# Designing a nanobody against a response regulator receiver domain

The target is a response regulator receiver domain-containing protein from Enterovirga rhinocerotis.

Target sequence: MKSAGSPPGVLVVDDEAIIRMELAMDLGELGFDVHEAHDVTGALAAIEAHPGIVGGVFDVHLNGDLTGYDLVRIVREKQPFFAVIMITGSGFLPPPGFDEQVLLSPKPVDSRRIALTMSAKLGLPDVA

Starting nanobody, numbered sequentially along the chain: EVQLVESGGGLVQAGGSLRLSCVASGITLEGDFVAWYRQPPGNERDWVATIMQDSTQYADSVKGRFTVSRDNAKNTLYLQMNSLEPEDTATYYCWDNWQLIWGQGTLVTVSS

In silico complex, binder last:
């Protein structure tokens, strides 16, 4: 849909405020409508409140009982093509048969690399 | 151009050893989720081993015999294969998650 400048929404979920800020800045510079959460509950609330969110950058390790992998599963049940980049450390390798459409980014976070890759996955329109 | 190029395959007798290499160009492998898969003749592609940073995982059929490693200075992924068995006969592929790319494969044949 192309109305007067409603860009695609992306959600950043990480419990570290500096990482969220860096990702939000780099994603915002590329034209995304950026939303933030610091846990799974907040992330699900944001997605429900903002149907324009079509992709996300999720830390695998989140506070509480659920991981970023659990968040992806929940979101993809309703939005099967939701674009996901996961931020993960070495101790959280996914099992065999892991969803090839979920990209894994190691720590330390390279926010510019993540933002550019999200832009490519979502195909932000070029403007003349 | 981004590509992965495997090498080191060949014919080896059972009980022998081979080391496979996967050289990346156009990308840096350091830190990426990278893996070895294999496709036995006439069969589906099977996962063999994974490395990301310092963590490794192995399929049960190769644990204790195969070791995955990475040399970041050479931008190269390795698979050391020891105590080879005829069931290890396959084309071996490397895969980079971030780029969603496969190498062309290198054939390993283990004869008894």
């Amino acid at each position: 849909m192309k109305s007067a400048g409603s860009p695609p929404g992306v959600l950043v979920v990480d419990d570290e405020a500096i990482i969220r800020m860096e990702l939000a800045m780099d994603l915002g510079e590329l034209g995304f409508d950026v939303h933030e959460a610091h846990d799974v509950t907040g992330a699900l609330a944001a997605i429900e409140a903002h149907p324009g969110i079509v992709g996300g950058v999720f830390d695998v390790h989140l506070n509480g009982d659920l991981t970023g992998y659990d968040l992806v599963r929940i979101v993809r049940e309703k939005q099967p093509f939701f674009a996901v980049i996961m931020i993960t450390g070495s101790g959280f390798l996914p099992p065999p048969g892991f969803d090839e459409q979920v990209l894994l980014s190691p720590k330390p976070v390279d926010s510019r690399r993540i933002a550019l890759t999200m832009s490519a996955k979502l195909g932000l329109p070029d403007v003349a | 151009e981004v590509q992965l190029v495997e090498s080191g395959g060949g014919l080896v007798q059972a009980g022998g050893s081979l080391r496979l290499s996967c050289v990346a160009s156009g990308i840096t492998l350091e830190g990426d989720f990278v893996a070895w898969y294999r496709q036995p003749p006439g069969n589906e592609r099977d996962w063999v081993a994974t490395i990301m940073q310092d963590s490794t995982q192995y399929a049960d059929s190769v644990k204790g015999r195969f070791t995955v490693s990475r040399d970041n200075a050479k931008n190269t992924l390795y698979l050391q294969m020891n105590s080879l068995e005829p069931e290890d006969t396959a084309t071996y592929y490397c895969w980079d998650n971030w780029q969603l790319i496969w190498g062309q494969g290198t054939l390993v044949t283990v004869s008894s």

All structures here are computed models, and the effects on binding are estimates that have not been tested by experiment.

## CDR3 and CDR2 along the target's strands

Trial 1 introduces Leu100Gln in CDR3, and the result is expected to be a much stronger binder. The old leucine and the new glutamine both rest against the target's Leu103, so the contacts do not explain the gain. A polar amide may simply suit a partly exposed position. This variant becomes the baseline.

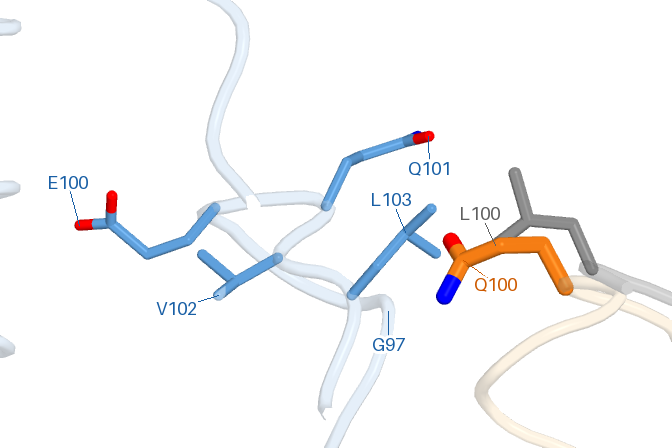
Leu100Gln near the target's Glu100, Val102 and Leu103, with the old side chain in gray, the new one in orange and target residues in blue. Only one of the repeated predictions is pictured each time, with dashes for its possible hydrogen bonds; the text goes by what most predictions agree on, which may be fewer bonds.

Trial 2 combines Gln57Ser, Trp98Lys and Gln100Leu, which are predicted to diminish binding sharply. The variant cannot be placed reliably on the target. In the baseline, the binder's Trp98 lies against target residues Ile85 and Leu103 to Ser105 in the strands, and Arg113, Ile114 and Thr117 in a helix. Lysine would trade that broad ring for a positive charge near the target's Arg113. This is a plausible cost, but the trial also reverses the previous gain.

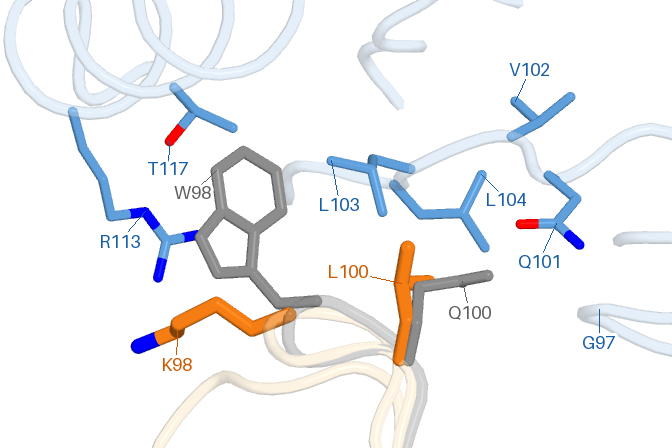
Trp98Lys and Gln100Leu, overlaid on the baseline pose, near the target's Leu103, Leu104, Arg113 and Thr117.

Trial 3 makes Met52Tyr in CDR2, giving what is expected to be a weaker binder. Methionine touches the target's Thr88 and Pro106, whereas tyrosine lies against Gly89 and Ser90 and hydrogen-bonds to the Lys107 backbone. The binder's Gln53 loses its own hold on Pro106 and Lys107. Although the binder's Phe33 now reaches the target's Thr88 and its Thr50 bonds to the target's Asp99, the ring seems, in these surroundings, to disturb more than it adds.

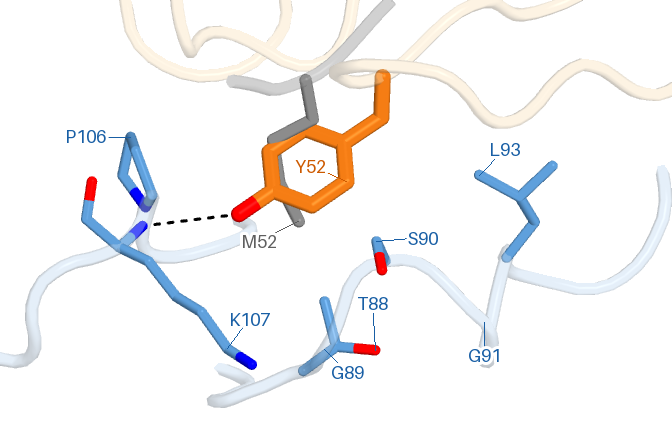
Met52Tyr beside the target's Thr88, Gly89, Ser90, Pro106 and Lys107.

In trial 4, Gln57Glu, Trp95Asp and Asn97Ala together are predicted to diminish binding greatly. No dependable model of the complex emerges. The binder's Gln57 only grazes the target in the baseline, and Trp95 has no consistent partner there, but Asn97 hydrogen-bonds to the backbone of the target's Val102 and Leu104. Alanine has no side-chain group for such bonds, though the two added negative charges could also matter.

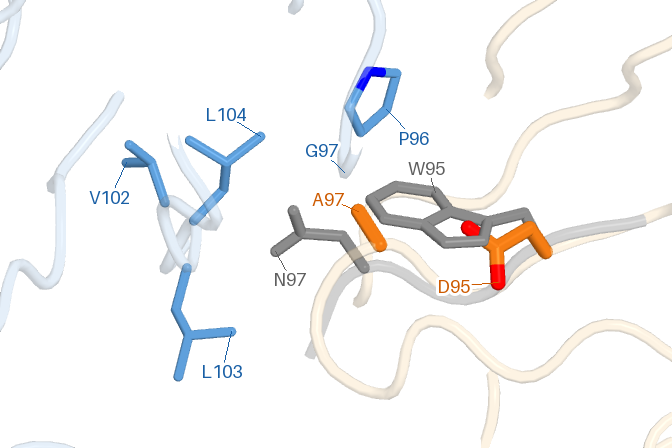
Asn97Ala and Trp95Asp, superimposed on the baseline pose, near the target's Pro96, Val102, Leu103 and Leu104.

Trial 5 brings together Phe33Leu, Met52Trp and Gln100Gly, and this design is expected to be a far weaker binder. Its position on the target is uncertain. The mutations remove a CDR1 ring from the target's Leu93 and Leu104, add bulk beside Thr88 and Pro106, and take away the side chain next to Leu103. Their effects cannot be separated.

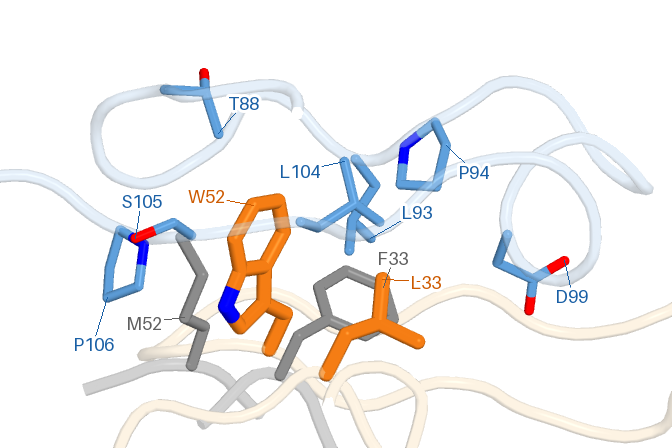
Met52Trp and Phe33Leu with the target's Thr88, Leu93, Leu104 and Pro106.

Trial 6 tests Asn97Trp alone, which is predicted to diminish binding severely. The model offers no trustworthy arrangement of the two proteins. An asparagine amide can both donate and accept hydrogen bonds, which suits the exposed backbone around the target's Val102 and Leu104. Tryptophan is much larger and cannot accept them in the same way, so it probably spoils this close fit.

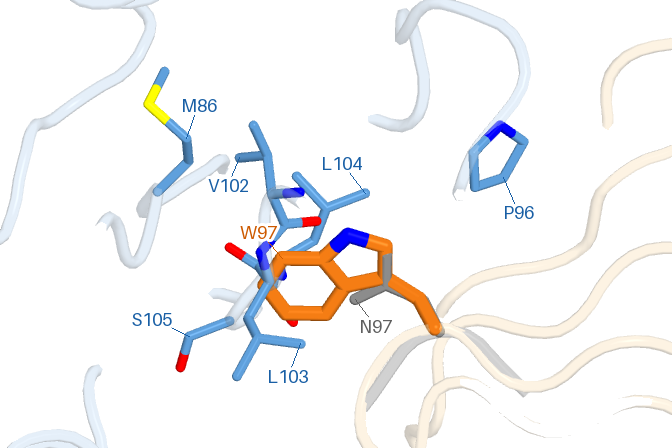
Asn97Trp, placed on the baseline pose, beside the target's Val102, Leu103 and Leu104.

With Met52Lys, Gln57Arg and Asn97Asp, the design in trial 7 is expected to be a much weaker binder. It has no clear docking position. Aspartate keeps the shape of the binder's Asn97, but its side chain cannot donate a hydrogen bond to a backbone carbonyl. That may contribute, as may the positive charges introduced near the target's Pro106 and Leu93.

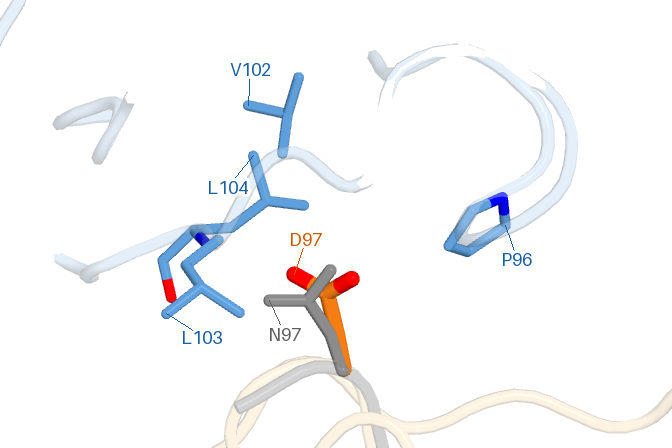
Asn97Asp, shown on the baseline pose, with the target's Pro96, Val102, Leu103 and Leu104.

Trial 8 carries Gly31Lys, Asn97Gln and Trp98Tyr, a combination predicted to diminish binding. The binder's Lys31 meets the target's Pro106 more fully than glycine does, and Gln97 preserves the backbone bonds to Val102 and Leu104. Tyr98 keeps much of the tryptophan's footprint and adds a hydrogen bond to the target's Thr117, but no longer reaches Ile85 or Ile114. Losing those hydrophobic partners is a likely cost, although no variant isolates it.

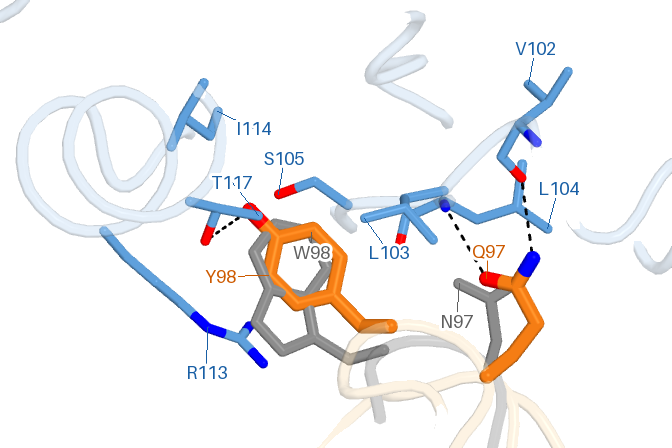
Trp98Tyr and Asn97Gln against the target's Val102, Leu104, Arg113, Ile114 and Thr117.

Trial 9 applies Gln57Glu, Asn97Tyr and Trp98Asp, and a far weaker binder is expected. The complex cannot be modeled with confidence. Aspartate at binder position 98 might in principle attract the target's Arg113, but it offers little to the surrounding leucines and isoleucines. Tyrosine also replaces the amide at position 97, so both central CDR3 residues change at once.

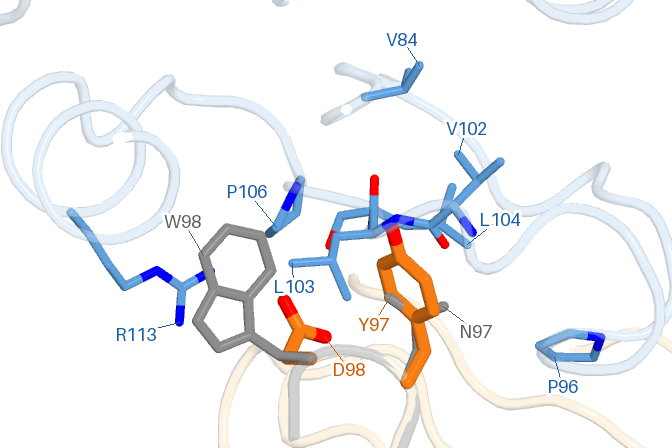
Asn97Tyr and Trp98Asp, overlaid on the baseline pose, near the target's Val102, Leu103, Leu104 and Arg113.

## CDR1 and CDR2 at the target's Gly89 to Pro96 loop

In trial 10, Phe33Arg, Met52Tyr and Ser55Leu are predicted to boost binding. The binder's Arg33 keeps the phenylalanine's contact with the target's Leu104 and exchanges Leu93 for Pro94. Leu55 lies against the target's Gly91 and Leu93, where serine only brushes Gly91. Tyr52 keeps the methionine's partners, Thr88 and Pro106, adds Leu104 and hydrogen-bonds to Thr88.

Nearby, the binder's Tyr37 gains a hydrogen bond to the target's Glu100, Gln57 reaches Pro96, and Gln53 shifts its backbone bond from Lys107 to Gly89. The binder's Asn97 loses its packing against Leu104 but keeps the hydrogen bond. Since Met52Tyr alone is unfavorable in trial 3, its new neighbors probably let the ring settle differently. All three mutations enter the baseline.

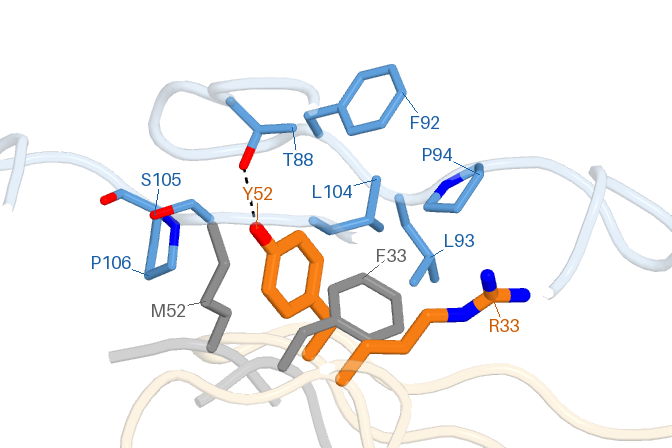
Met52Tyr and Phe33Arg among the target's Thr88, Leu93, Pro94, Leu104 and Pro106.

Trial 11 makes Val34Thr in CDR1, which is predicted to leave binding essentially unchanged. The two side chains are similar in shape, and neither makes lasting contact with the target. The baseline keeps valine.

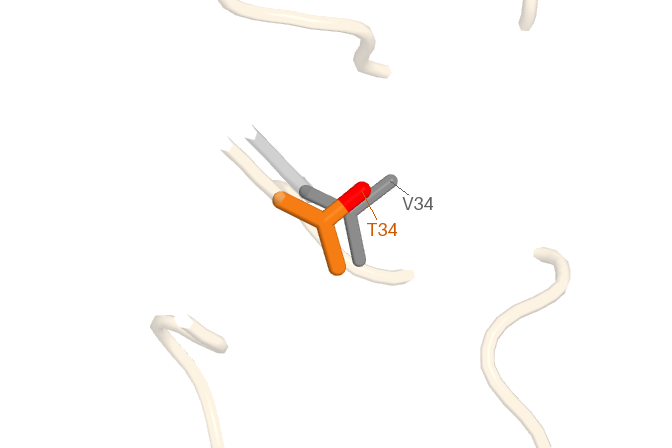
Val34Thr, with no target residue close enough to be drawn.

Trial 12 combines Tyr52Phe, Gln57Arg and Gln100Asn, yielding what is expected to be a much weaker binder. Phe52 touches more of the target's loop but lacks the hydroxyl for bonding to Thr88. Arg57 bonds to the backbone of the target's Leu93 and Pro94 while leaving Pro96. The shorter Asn100 loses the glutamine's contact with Leu103 and the bond it makes in this baseline to the target's Glu100 backbone.

The binder's Arg33 gains backbone bonds to the target's Glu100 and Val102, and Trp95 meets Gln101. However, its Tyr37, Trp47 and Gln53 lose interactions with Glu100, Pro96 and Gly89, respectively. New contacts apparently need not make up for the ones they displace.

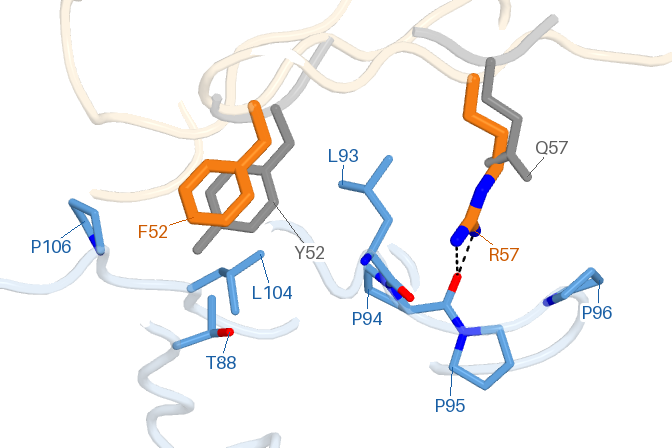
Tyr52Phe and Gln57Arg beside the target's Thr88, Leu93, Pro94, Pro96 and Pro106.

## The target's loop and its Glu100 to Leu104 backbone

Leu55Glu, Gln57Asp and Gln100Lys, in trial 13, are predicted to diminish binding substantially. No convincing bound arrangement is found. The first two put negative charges where the baseline meets the target's nonpolar Leu93 and Pro96, and the third replaces the amide beside its Glu100 backbone. Any of these could contribute.

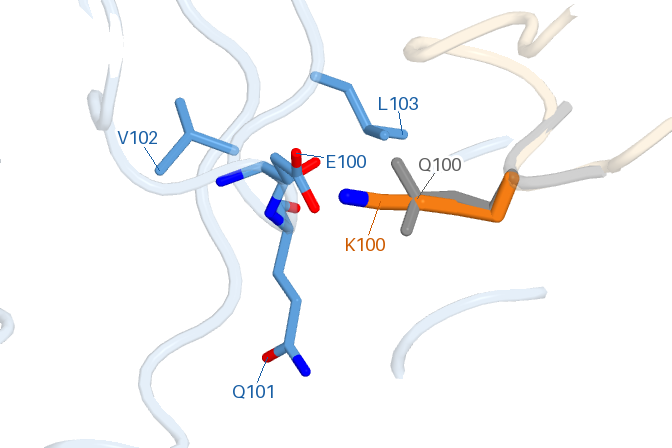
Gln100Lys, superimposed on the baseline pose, near the target's Glu100, Gln101, Val102 and Leu103.

Trial 14 changes only Asn97Ser, and the variant is expected to be a far weaker binder. Its placement on the target is unreliable. In this baseline, the binder's Asn97 bonds to the backbone of the target's Glu100, Val102 and Leu104. Serine is polar too, but its short hydroxyl probably cannot span those partners. Together with trial 6, this suggests a need for both the size and the bonding pattern of an amide.

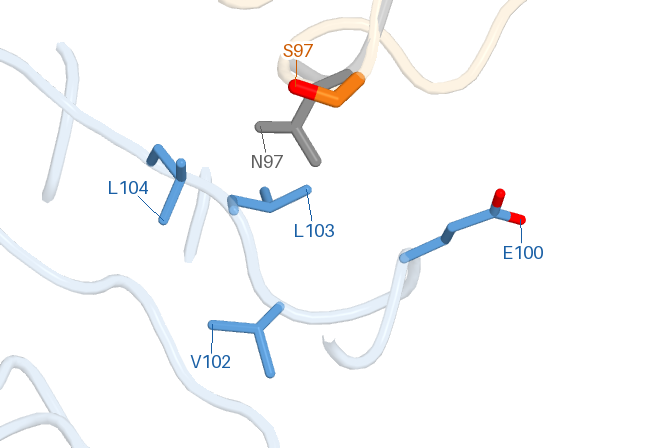
Asn97Ser, placed on the baseline pose, beside the target's Glu100, Val102 and Leu104.

Trial 15 introduces Leu55Asp, which is predicted to diminish binding markedly. Aspartate still touches the target's Leu93 and even bonds to the Gly91 backbone, while the binder's Tyr52 also reaches Leu93. But the binder's Gln53 loses its bond to Gly89, and Gln57 leaves Pro96. Shielding a charge from water against a leucine probably costs more than the new bond returns.

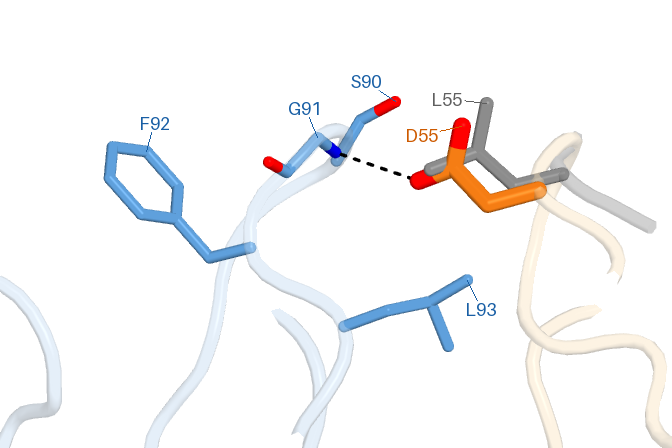
Leu55Asp next to the target's Ser90, Gly91, Phe92 and Leu93.

Trial 16 puts Leu55Tyr at the same site, and a much weaker binder is expected. The model does not settle on a credible complex. Tyrosine offers ample nonpolar surface, but its long, rigid ring may not fit where leucine nestles against the target's Gly91 and Leu93.

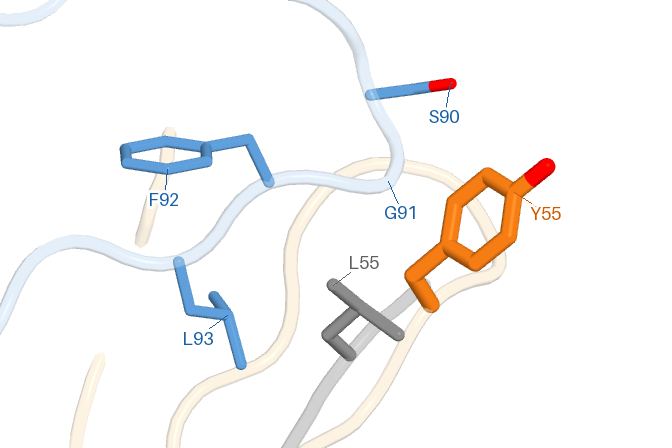
Leu55Tyr beside the target's loop from Ser90 to Leu93.

In trial 17, Thr56Phe, Asn97Phe and Trp98Glu are predicted to diminish binding heavily. How this variant would sit on the target is unresolved. The binder's Thr56 only skims the target's Leu93, so the likelier causes are the loss of the amide at position 97 and a charge replacing the ring at 98, though neither is isolated here.

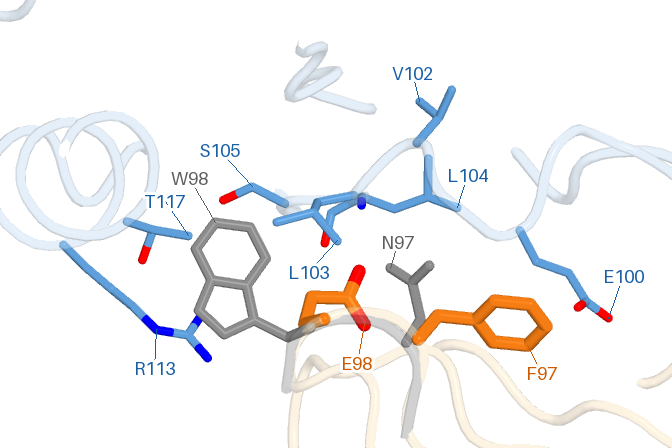
Trp98Glu and Asn97Phe, shown on the baseline pose, near the target's Val102, Leu104, Arg113 and Thr117.

Trial 18 makes Arg33Leu, Gln53Gly and Leu55Ser, and the design is expected to be a considerably weaker binder. Leu33 touches the target's Leu93 and Leu104 but not Pro94, Gly53 gives up Gly89 and Pro106, and Ser55 only grazes the loop. The binder's Tyr37 moves its bond from the target's Glu100 to Asp99, and Asn97 gains contacts with Asp99 and Leu104. Although unchanged, the binder's Tyr52 loses its Thr88 bond and Leu104 contact, further suggesting that it depends on its neighbors.

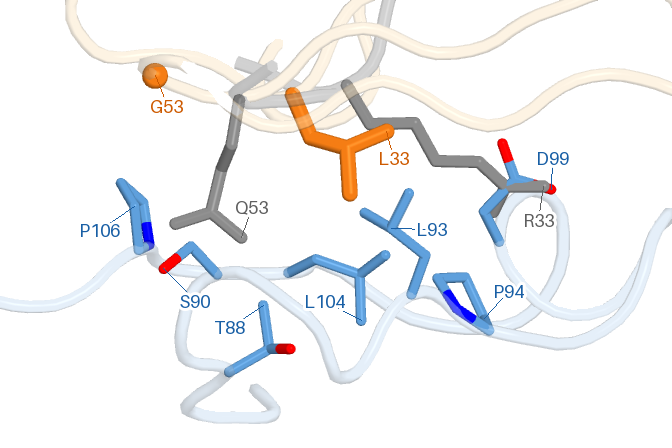
Arg33Leu and Gln53Gly with the target's Thr88, Leu93, Pro94, Leu104 and Pro106.

## The whole interface

The best design is the baseline from trial 10, carrying Phe33Arg, Met52Tyr, Ser55Leu and Leu100Gln. It is expected to be a much stronger binder than the starting nanobody, although confidence in its modeled interface is only moderate.

Final sequence: EVQLVESGGGLVQAGGSLRLSCVASGITLEGDRVAWYRQPPGNERDWVATIYQDLTQYADSVKGRFTVSRDNAKNTLYLQMNSLEPEDTATYYCWDNWQQIWGQGTLVTVSS

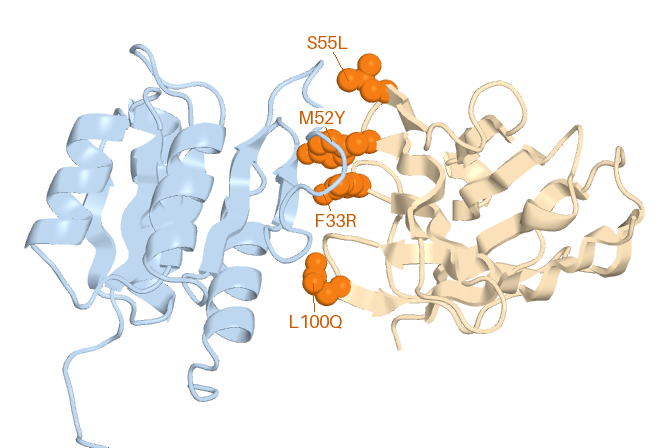
The final complex, with the target in pale blue, the binder in pale orange and side chains that differ from the start as orange spheres.

In CDR3, the predictions favor a compact amide at position 97, where asparagine bonds to the target's Glu100, Val102 and Leu104 backbone. They favor tryptophan at 98, spanning the patch between the target's strands and helix, although its replacements are only tested alongside other mutations. At binder position 100, glutamine is clearly preferred to leucine.

Around the target's Thr88 to Pro96, the predictions favor a medium-sized hydrophobic residue, leucine, at binder position 55, together with Arg33 and Tyr52. The binder's Gln53 and Gln57 also hold this region. Supporting contacts, never mutated here, pair the binder's Asp32 with the target's Arg113 in a salt bridge, framework Tyr37 with Glu100, and framework Trp47 with Pro96.

The predictions argue against serine or a bulky ring at binder position 97, charged residues at 98, an acid or a large ring at 55, and tyrosine at 52 without suitable neighbors. An extra hydrogen bond is not enough to improve a design when the surrounding fit is lost.